User: The target is an acyl-CoA thioesterase from Actinomycetota: MLTQLPRTPRDTRGASRMAFAHTIRARYGEVDMQGVVFNAHWLTYFDDCATRFFDWLGFAPKETFVSGGGFDFMLVKALVEWKGSAGFDDEIRIDVAPARIGNSSFDLQYSSSVDGRPACDARVTYVLIEPGTSRSREIPAELRSKLEGSRPRAT

The starting design is an 87-residue minibinder: PRRFRVHPSGLARPLTVTVPEADLSYRTIVFRFRYDEIPSGSLPLDRNSSIFVMLRFSPDGRRVVAVEAFVADADGELHRLPATVEQ

Structure prediction before any mutation:
Amino acid sequence: MLTQLPRTPRDTRGASRMAFAHTIRARYGEVDMQGVVFNAHWLTYFDDCATRFFDWLGFAPKETFVSGGGFDFMLVKALVEWKGSAGFDDEIRIDVAPARIGNSSFDLQYSSSVDGRPACDARVTYVLIEPGTSRSREIPAELRSKLEGSRPRAT
Amino acid sequence: PRRFRVHPSGLARPLTVTVPEADLSYRTIVFRFRYDEIPSGSLPLDRNSSIFVMLRFSPDGRRVVAVEAFVADADGELHRLPATVEQ
């Protein structure tokens, strides 16, 4: 078992390589008068999670999302299921995994929970773009490899 | 695929949302329109603005039962827009 793991030196993320999660605390201004997070504000949470996910993969925002050699990504579609709610000061755990990897586009699956209870799940489609433009580009080999390595096993 | 014309308040022309057949099994579908994709109108937008259009479907996927639109500013703050949909 252990000898089948990738042999990357000093890689402390070997145990977490199969899953990525990010935690967001719901802020006062993000909830409605009923005390729950606005439905559409979840899209902002997913955008933040995508940025953290790429950083975790080794693509730091300040070095990656720059003109002249980097890449950026743009949300173009989201397929959403509202399973529960999150309230003020809740700690929202969002698990992130690639679900589909195309030539210039990819899907991330988001599974969110509050205290283990499902909240909002989404499959979000992104297009890779040249930074500062709307022009799509192919997923570079390094990014593709990292996305494939983060995919859940097919069932 | 199905097409929907969405009319957010403050735009002179509707936004067209095309939903592939494979996506019609979902209850909620969201599309993003960037500033350069948004028709002009009375809505105060800048180059950092985006509009999200959210369609919610009946359980059988045959009808749109709700439409919402939101303006997102550069700081990620969302502002709801009244909207209607032609179906």
């Amino acid at each position: 078992m252990l000898t089948q793991l990738p042999r990357t030196p000093r890689d402390t993320r070997g145990a977490s390589r199969m899953a990525f999660a990010h935690t967001i605390r719901a802020r006062y201004g993000e909830v409605d008068m009923q005390g729950v997070v606005f439905n559409a504000h979840w899209l902002t949470y997913f955008d933040d999670c995508a940025t953290r996910f790429f950083d975790w993969l080794g693509f730091a925002p300040k070095e990656t999302f720059v003109s002249g050699g980097g890449f950026d990504f743009m949300l173009v579609k989201a397929l959403v299921e509202w399973k529960g709610s999150a309230g003020f000061d809740d700690e929202i755990r969002i698990d992130v995994a690639p679900a589909r990897i195309g030539n210039s586009s990819f899907d991330l699956q988001y599974s969110s929970s509050v205290d283990g209870r499902p909240a909002c799940d989404a499959r979000v489609t992104y297009v890779l773009i040249e930074p500062g433009t709307s022009r799509s580009r192919e997923i570079p080999a390094e990014l593709r490899s990292k996305l494939e390595g983060s995919r859940p096993r097919a069932t | 695929p199905r097409r929907f014309r969405v009319h957010p308040s403050g735009l002179a022309r509707p936004l067209t949302v095309t939903v592939p057949e494979a996506d019609l099994s979902y209850r909620t579908i969201v599309f993003r329109f960037r500033y350069d994709e948004i028709p002009s109108g009375s809505l105060p937008l800048d180059r950092n603005s985006s509009i999200f259009v959210m369609l919610r479907f009946s359980p059988d996927g045959r009808r749109v039962v709700a439409v919402e639109a939101f303006v997102a500013d550069a700081d990620g703050e969302l502002h709801r827009l009244p909207a209607t949909v032609e179906q």

Where do they meet?

Advisor: The binder's third strand pairs with a target strand, with backbone hydrogen bonds from binder Thr28 to target Val80 and binder Val30 to target Ala78. The site extends along target Met74 to Trp82 and includes helical residues Ala40 and Leu43. All structures and outcomes here are a model's predictions, plausible but not checked by experiment.

User: What happens with binder Arg34 to His? The arginine touches target Met74 and hydrogen-bonds to Ser134.

Advisor: The modelled interaction stays about the same, so the start remains the working design. Histidine touches both target residues without the hydrogen bond, suggesting that bond matters little.

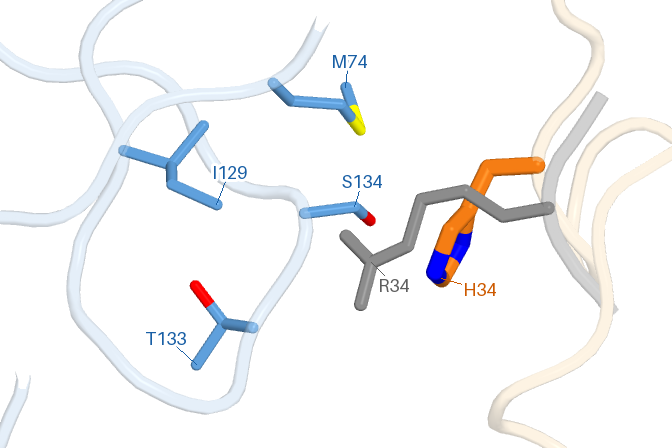
Arg34 to His near target Met74 and Ser134, with the old side chain gray, the new one orange and target residues blue. Throughout, dashed lines are the polar contacts of just the one model drawn; the description keeps to bonds found in a majority of the models.

User: And binder Arg32, which rests against target Leu75, to Lys?

Advisor: That weakens the modelled interaction, and the edit is dropped. Lysine keeps the charge and still reaches Leu75, so the contacts offer no clear explanation. Arginine's broader, flatter tip may fit better.

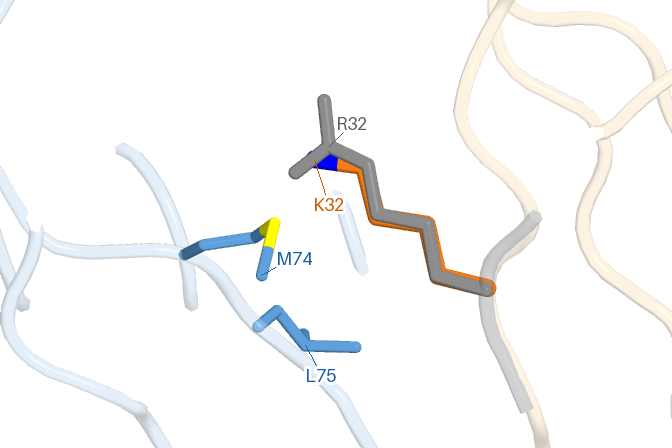
Arg32 to Lys beside target Met74 and Leu75.

User: Binder Asp23, in the helix, touches target Leu79 and forms a salt bridge with Lys77. What about Asp23 to Ala?

Advisor: The modelled interaction gets much weaker, and the binder can no longer be placed reliably. Alanine cannot pair with the lysine's positive charge, so the salt bridge probably helps anchor the binder. Asp23 stays.

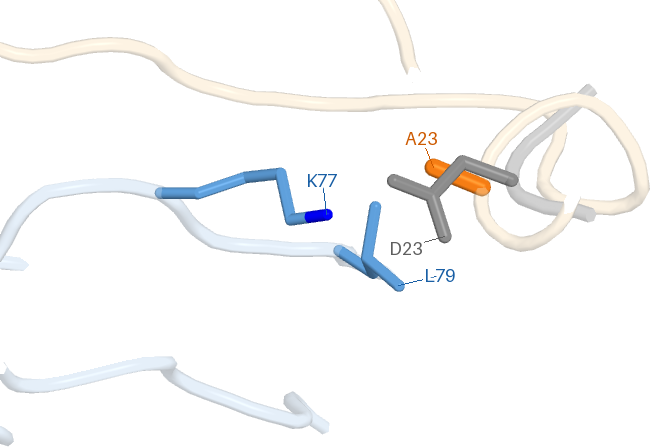
Asp23 to Ala, overlaid on the earlier pose, with target Lys77 and Leu79.

User: What if binder Val30 goes to Gln and Arg32 to Lys? The valine contacts target Leu43 and Ala78, the arginine Leu75.

Advisor: The pair is set aside, with a far weaker modelled interaction and an uncertain pose. Lys32 alone costs less, which suggests glutamine adds to the loss. A longer, polar side chain may sit poorly among those nonpolar neighbours.

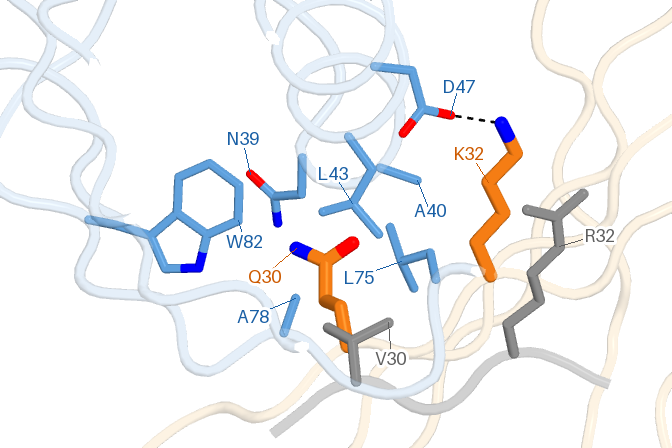
Val30 to Gln and Arg32 to Lys, with target Leu43, Leu75 and Ala78.

User: How does binder Phe31 to Tyr fare? The ring lies against target Lys77.

Advisor: There is little change in the modelled interaction, and the working design keeps phenylalanine. Tyrosine meets the same lysine, its hydroxyl apparently adding nothing useful.

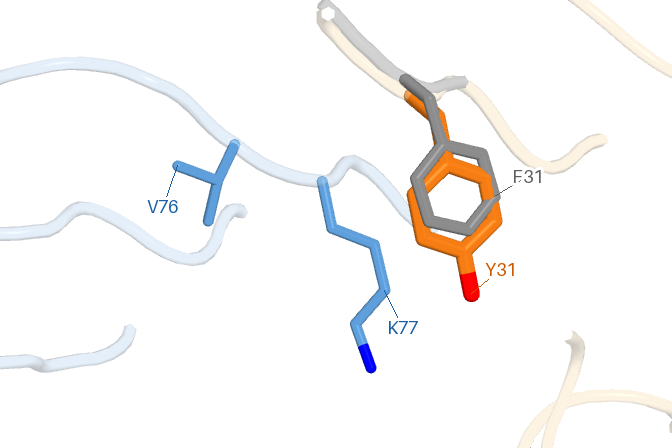
Phe31 to Tyr beside target Val76 and Lys77.

User: Suppose binder Phe31 to Tyr comes with Asp36 to Ala and Leu78 to Ala. Phe31 touches target Lys77, Leu78 touches Ala40 and His41, and Asp36 has no regular partner.

Advisor: The modelled interaction holds roughly level, and none is adopted. Tyr31 still meets target Lys77, neither alanine keeps a lasting contact, and binder Thr28 now touches target Trp82. The leucine's contacts seem dispensable, though the edits could offset each other.

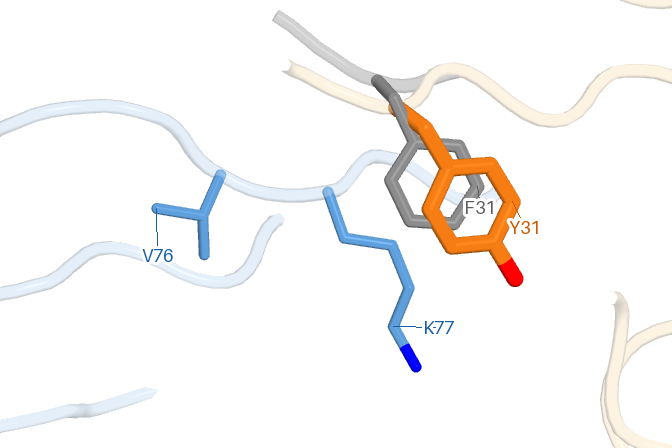
Phe31 to Tyr, one of this design's edits, near target Val76 and Lys77.

User: What about binder Arg32 to Lys with Arg34 to Leu? Arg32 meets target Leu75, and Arg34 meets Met74 and Ser134.

Advisor: A weaker modelled interaction results, so both arginines stay. Lys32 still touches target Leu75, while Leu34 keeps Met74 but loses the Ser134 hydrogen bond. Since Lys32 alone gives a similar loss, the leucine may matter little.

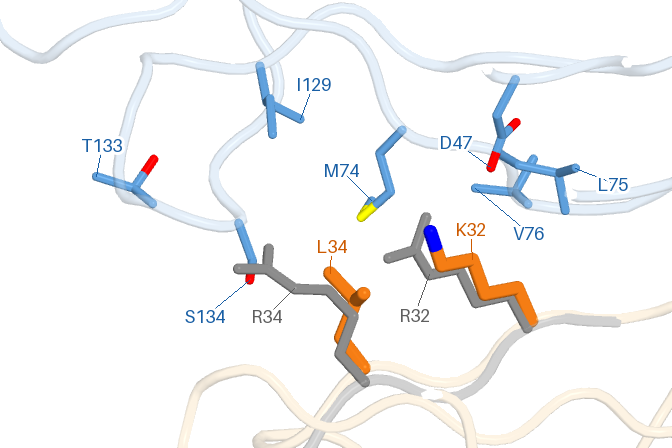
Arg32 to Lys and Arg34 to Leu, with target Met74, Leu75 and Ser134.

User: Binder Arg27, in the loop before the pairing strand, only grazes target Val80. What does Arg27 to Leu do?

Advisor: It makes the modelled interaction much weaker, leaves the pose unresolved and is discarded. So faint a contact doesn't explain this. Perhaps leucine changes how the loop leads into the strand.

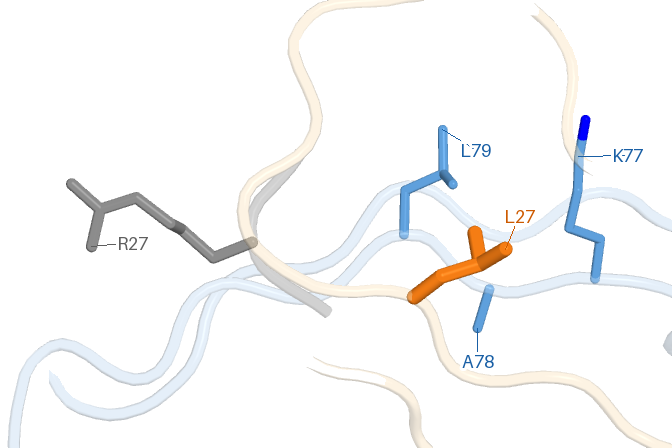
Arg27 to Leu, overlaid on the earlier pose, near target Lys77, Ala78 and Leu79.

User: And that same arginine by target Val80 to Tyr?

Advisor: Again the modelled interaction weakens sharply, with no dependable pose, and Arg27 stays. A bulky, largely hydrophobic replacement may not suit this loop.

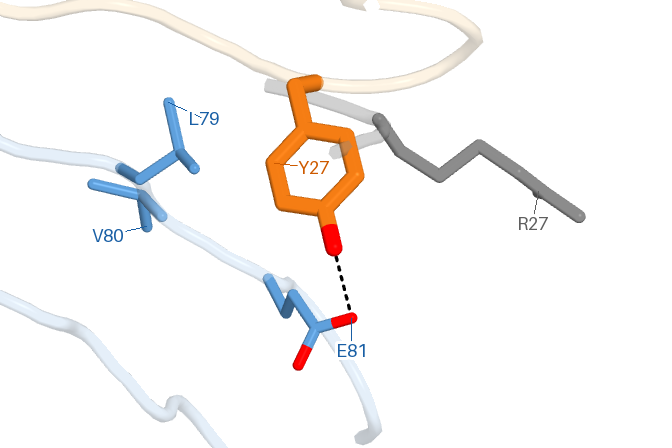
Arg27 to Tyr near target Leu79, Val80 and Glu81.

User: Binder Arg62 sits in a loop with no lasting target contact. What about Arg62 to Glu?

Advisor: The modelled interaction gets stronger, and Glu62 enters the working design. Glutamate makes no lasting contact either, so the gain is unexplained at the interface. Reversing a charge might help this arginine-rich binder indirectly.

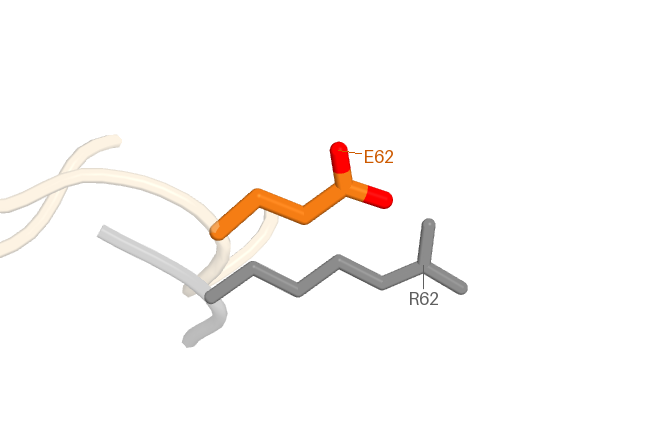
Arg62 to Glu, with no target residue close enough to draw.

User: From there, what about binder Val30 to Arg, Met54 to Leu and Arg80 to Leu? Val30 pairs with target Ala78, Met54 touches Asn39 and Ala40, and Arg80 has no consistent partner.

Advisor: Together they leave the modelled interaction far weaker and the placement unreliable, so all are dropped. A long, charged arginine may not fit the valine's space, but no single edit can be blamed.

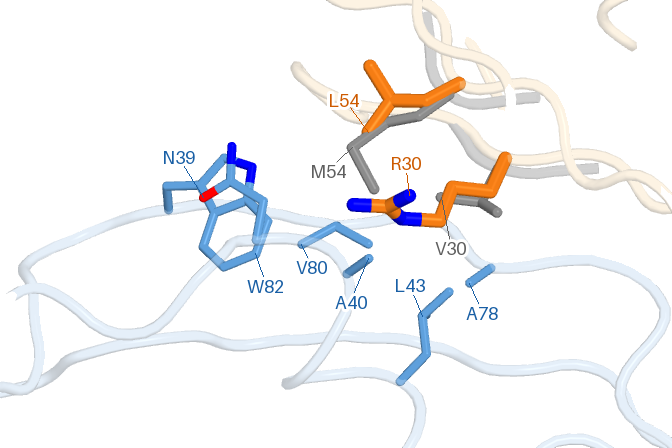
Val30 to Arg and Met54 to Leu, overlaid on the earlier pose, with target Asn39, Ala40 and Ala78.

User: How about binder Arg27 to Pro with Met54 to Trp? Arg27 brushes target Val80, and Met54 lies against Asn39 and Ala40.

Advisor: This pair strengthens the modelled interaction and joins the working design. Pro27 touches target Glu81, while Trp54 keeps methionine's partners and adds Leu43 and Trp82. Proline may stiffen the loop and tryptophan cover more nonpolar surface, but their shares can't be separated.

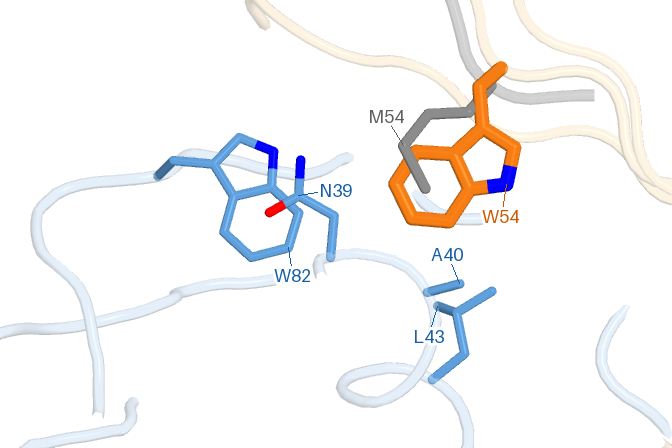
Met54 to Trp, with target Asn39, Ala40, Leu43 and Trp82.

User: What follows from binder Asp23 to Val, Pro27 to Trp and Arg32 to Met? Asp23 bridges to target Lys77 and Pro27 touches Glu81. Arg32 now lies along Met74 to Val76, hydrogen-bonding to the backbone of Leu75 and Val76.

Advisor: A much weaker modelled interaction, without a trustworthy pose, so the working design stands. Valine cannot form the salt bridge, tryptophan puts bulk in the loop, and methionine lacks arginine's hydrogen-bonding tip. Each echoes an earlier loss, and any could contribute.

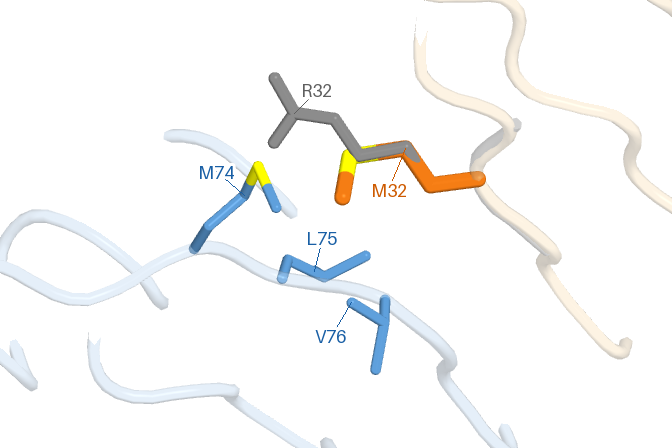
Arg32 to Met, overlaid on the earlier pose, with target Met74, Leu75 and Val76.

User: And binder Thr16 to Val, Phe31 to Gln and Trp54 to Ser? Thr16 has no regular partner, Phe31 touches target Lys77, and Trp54 meets Asn39, Ala40, Leu43 and Trp82.

Advisor: The modelled interaction comes out stronger, and all three carry forward. Gln31 just brushes target Val76, and neither Val16 nor Ser54 holds a contact, so the contacts don't account for the gain. Valine might stabilise its own strand, though no edit is isolated. Large rings at 31 and 54 appear unnecessary.

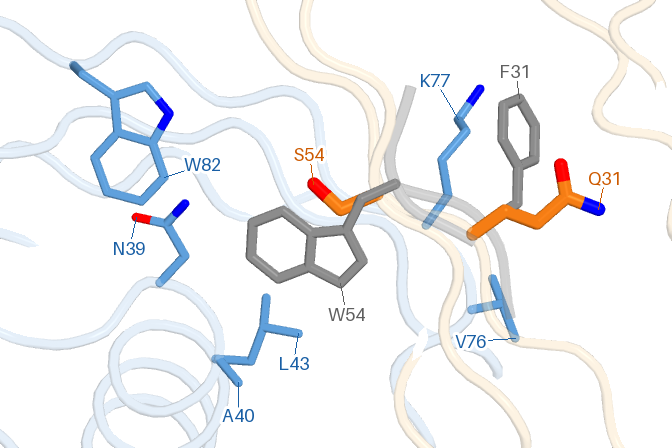
Trp54 to Ser and Phe31 to Gln, with target Ala40, Leu43, Val76, Lys77 and Trp82.

User: What about binder Thr28 to Arg with Arg80 to Met? Thr28 pairs with target Val80 and hydrogen-bonds to Trp82, while binder Arg80 now touches target Phe38.

Advisor: The modelled interaction weakens greatly, and neither is kept. Arg28 retains the backbone pairing but loses the Trp82 bond, Met80 has no lasting contact, and binder Tyr26 loses target Val80. Threonine's short, strand-favoring side chain may suit this spot, although either edit could be responsible.

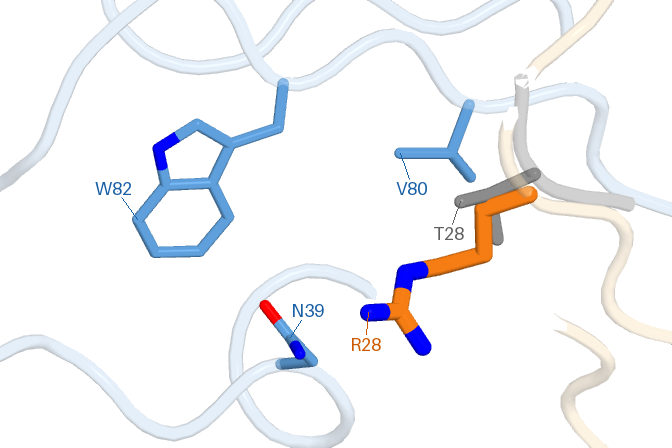
Thr28 to Arg near target Asn39, Val80 and Trp82.

User: And binder Leu78, against target Ala40, to Ile?

Advisor: The modelled interaction is essentially unchanged, so leucine stays. Isoleucine touches the same alanine, suggesting that exact shape matters little here.

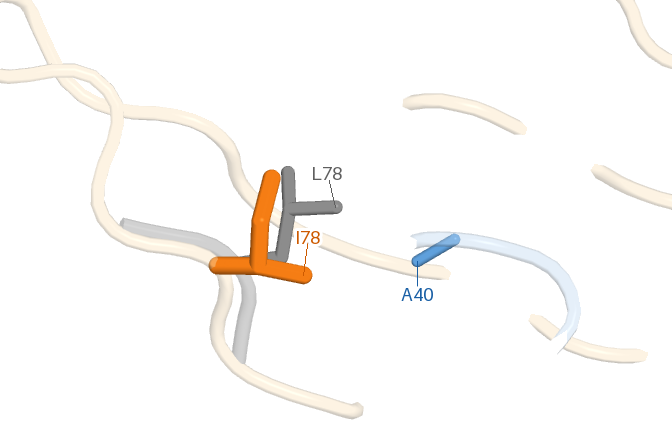
Leu78 to Ile beside target Ala40.

User: Which design is best overall?

Advisor: The working design, carrying Thr16 to Val, Arg27 to Pro, Phe31 to Gln, Met54 to Ser and Arg62 to Glu. Its modelled interaction is far stronger than the start's, and its interface is predicted with confidence: PRRFRVHPSGLARPLVVTVPEADLSYPTIVQRFRYDEIPSGSLPLDRNSSIFVSLRFSPDGERVVAVEAFVADADGELHRLPATVEQ

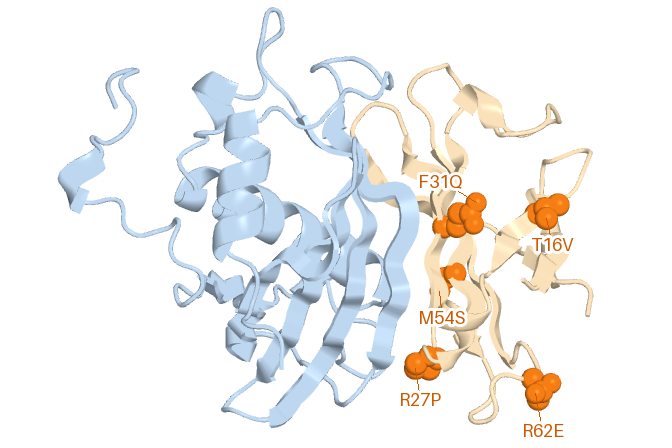
The final complex, target pale blue and binder pale orange, with side chains that differ from the start as orange spheres.

User: So what does this target want from a binder?

Advisor: The predictions favor a strand that pairs with target Val76, Ala78 and Val80, through binder Arg32, Val30 and Thr28. They favor an acidic residue at binder 23 for target Lys77, arginine at 32 to reach the Leu75 backbone, and probably compact, branched side chains at 28 and 30, with threonine's hydroxyl meeting target Trp82.

Hydrophobic support comes from binder Tyr26 and Ile29 on target Leu79, Phe52 on Leu43 and Leu75, and Phe70 on Ala40, though no design varies these. Binder positions 31, 34, 54 and 78 look more tolerant, and the best design has proline at 27 and glutamate at 62.

The predictions argue against removing the charge at 23, putting lysine at 32 or placing bulky hydrophobic residues at 27. Long polar side chains at 28 and 30 also look risky, though those appear only alongside other edits.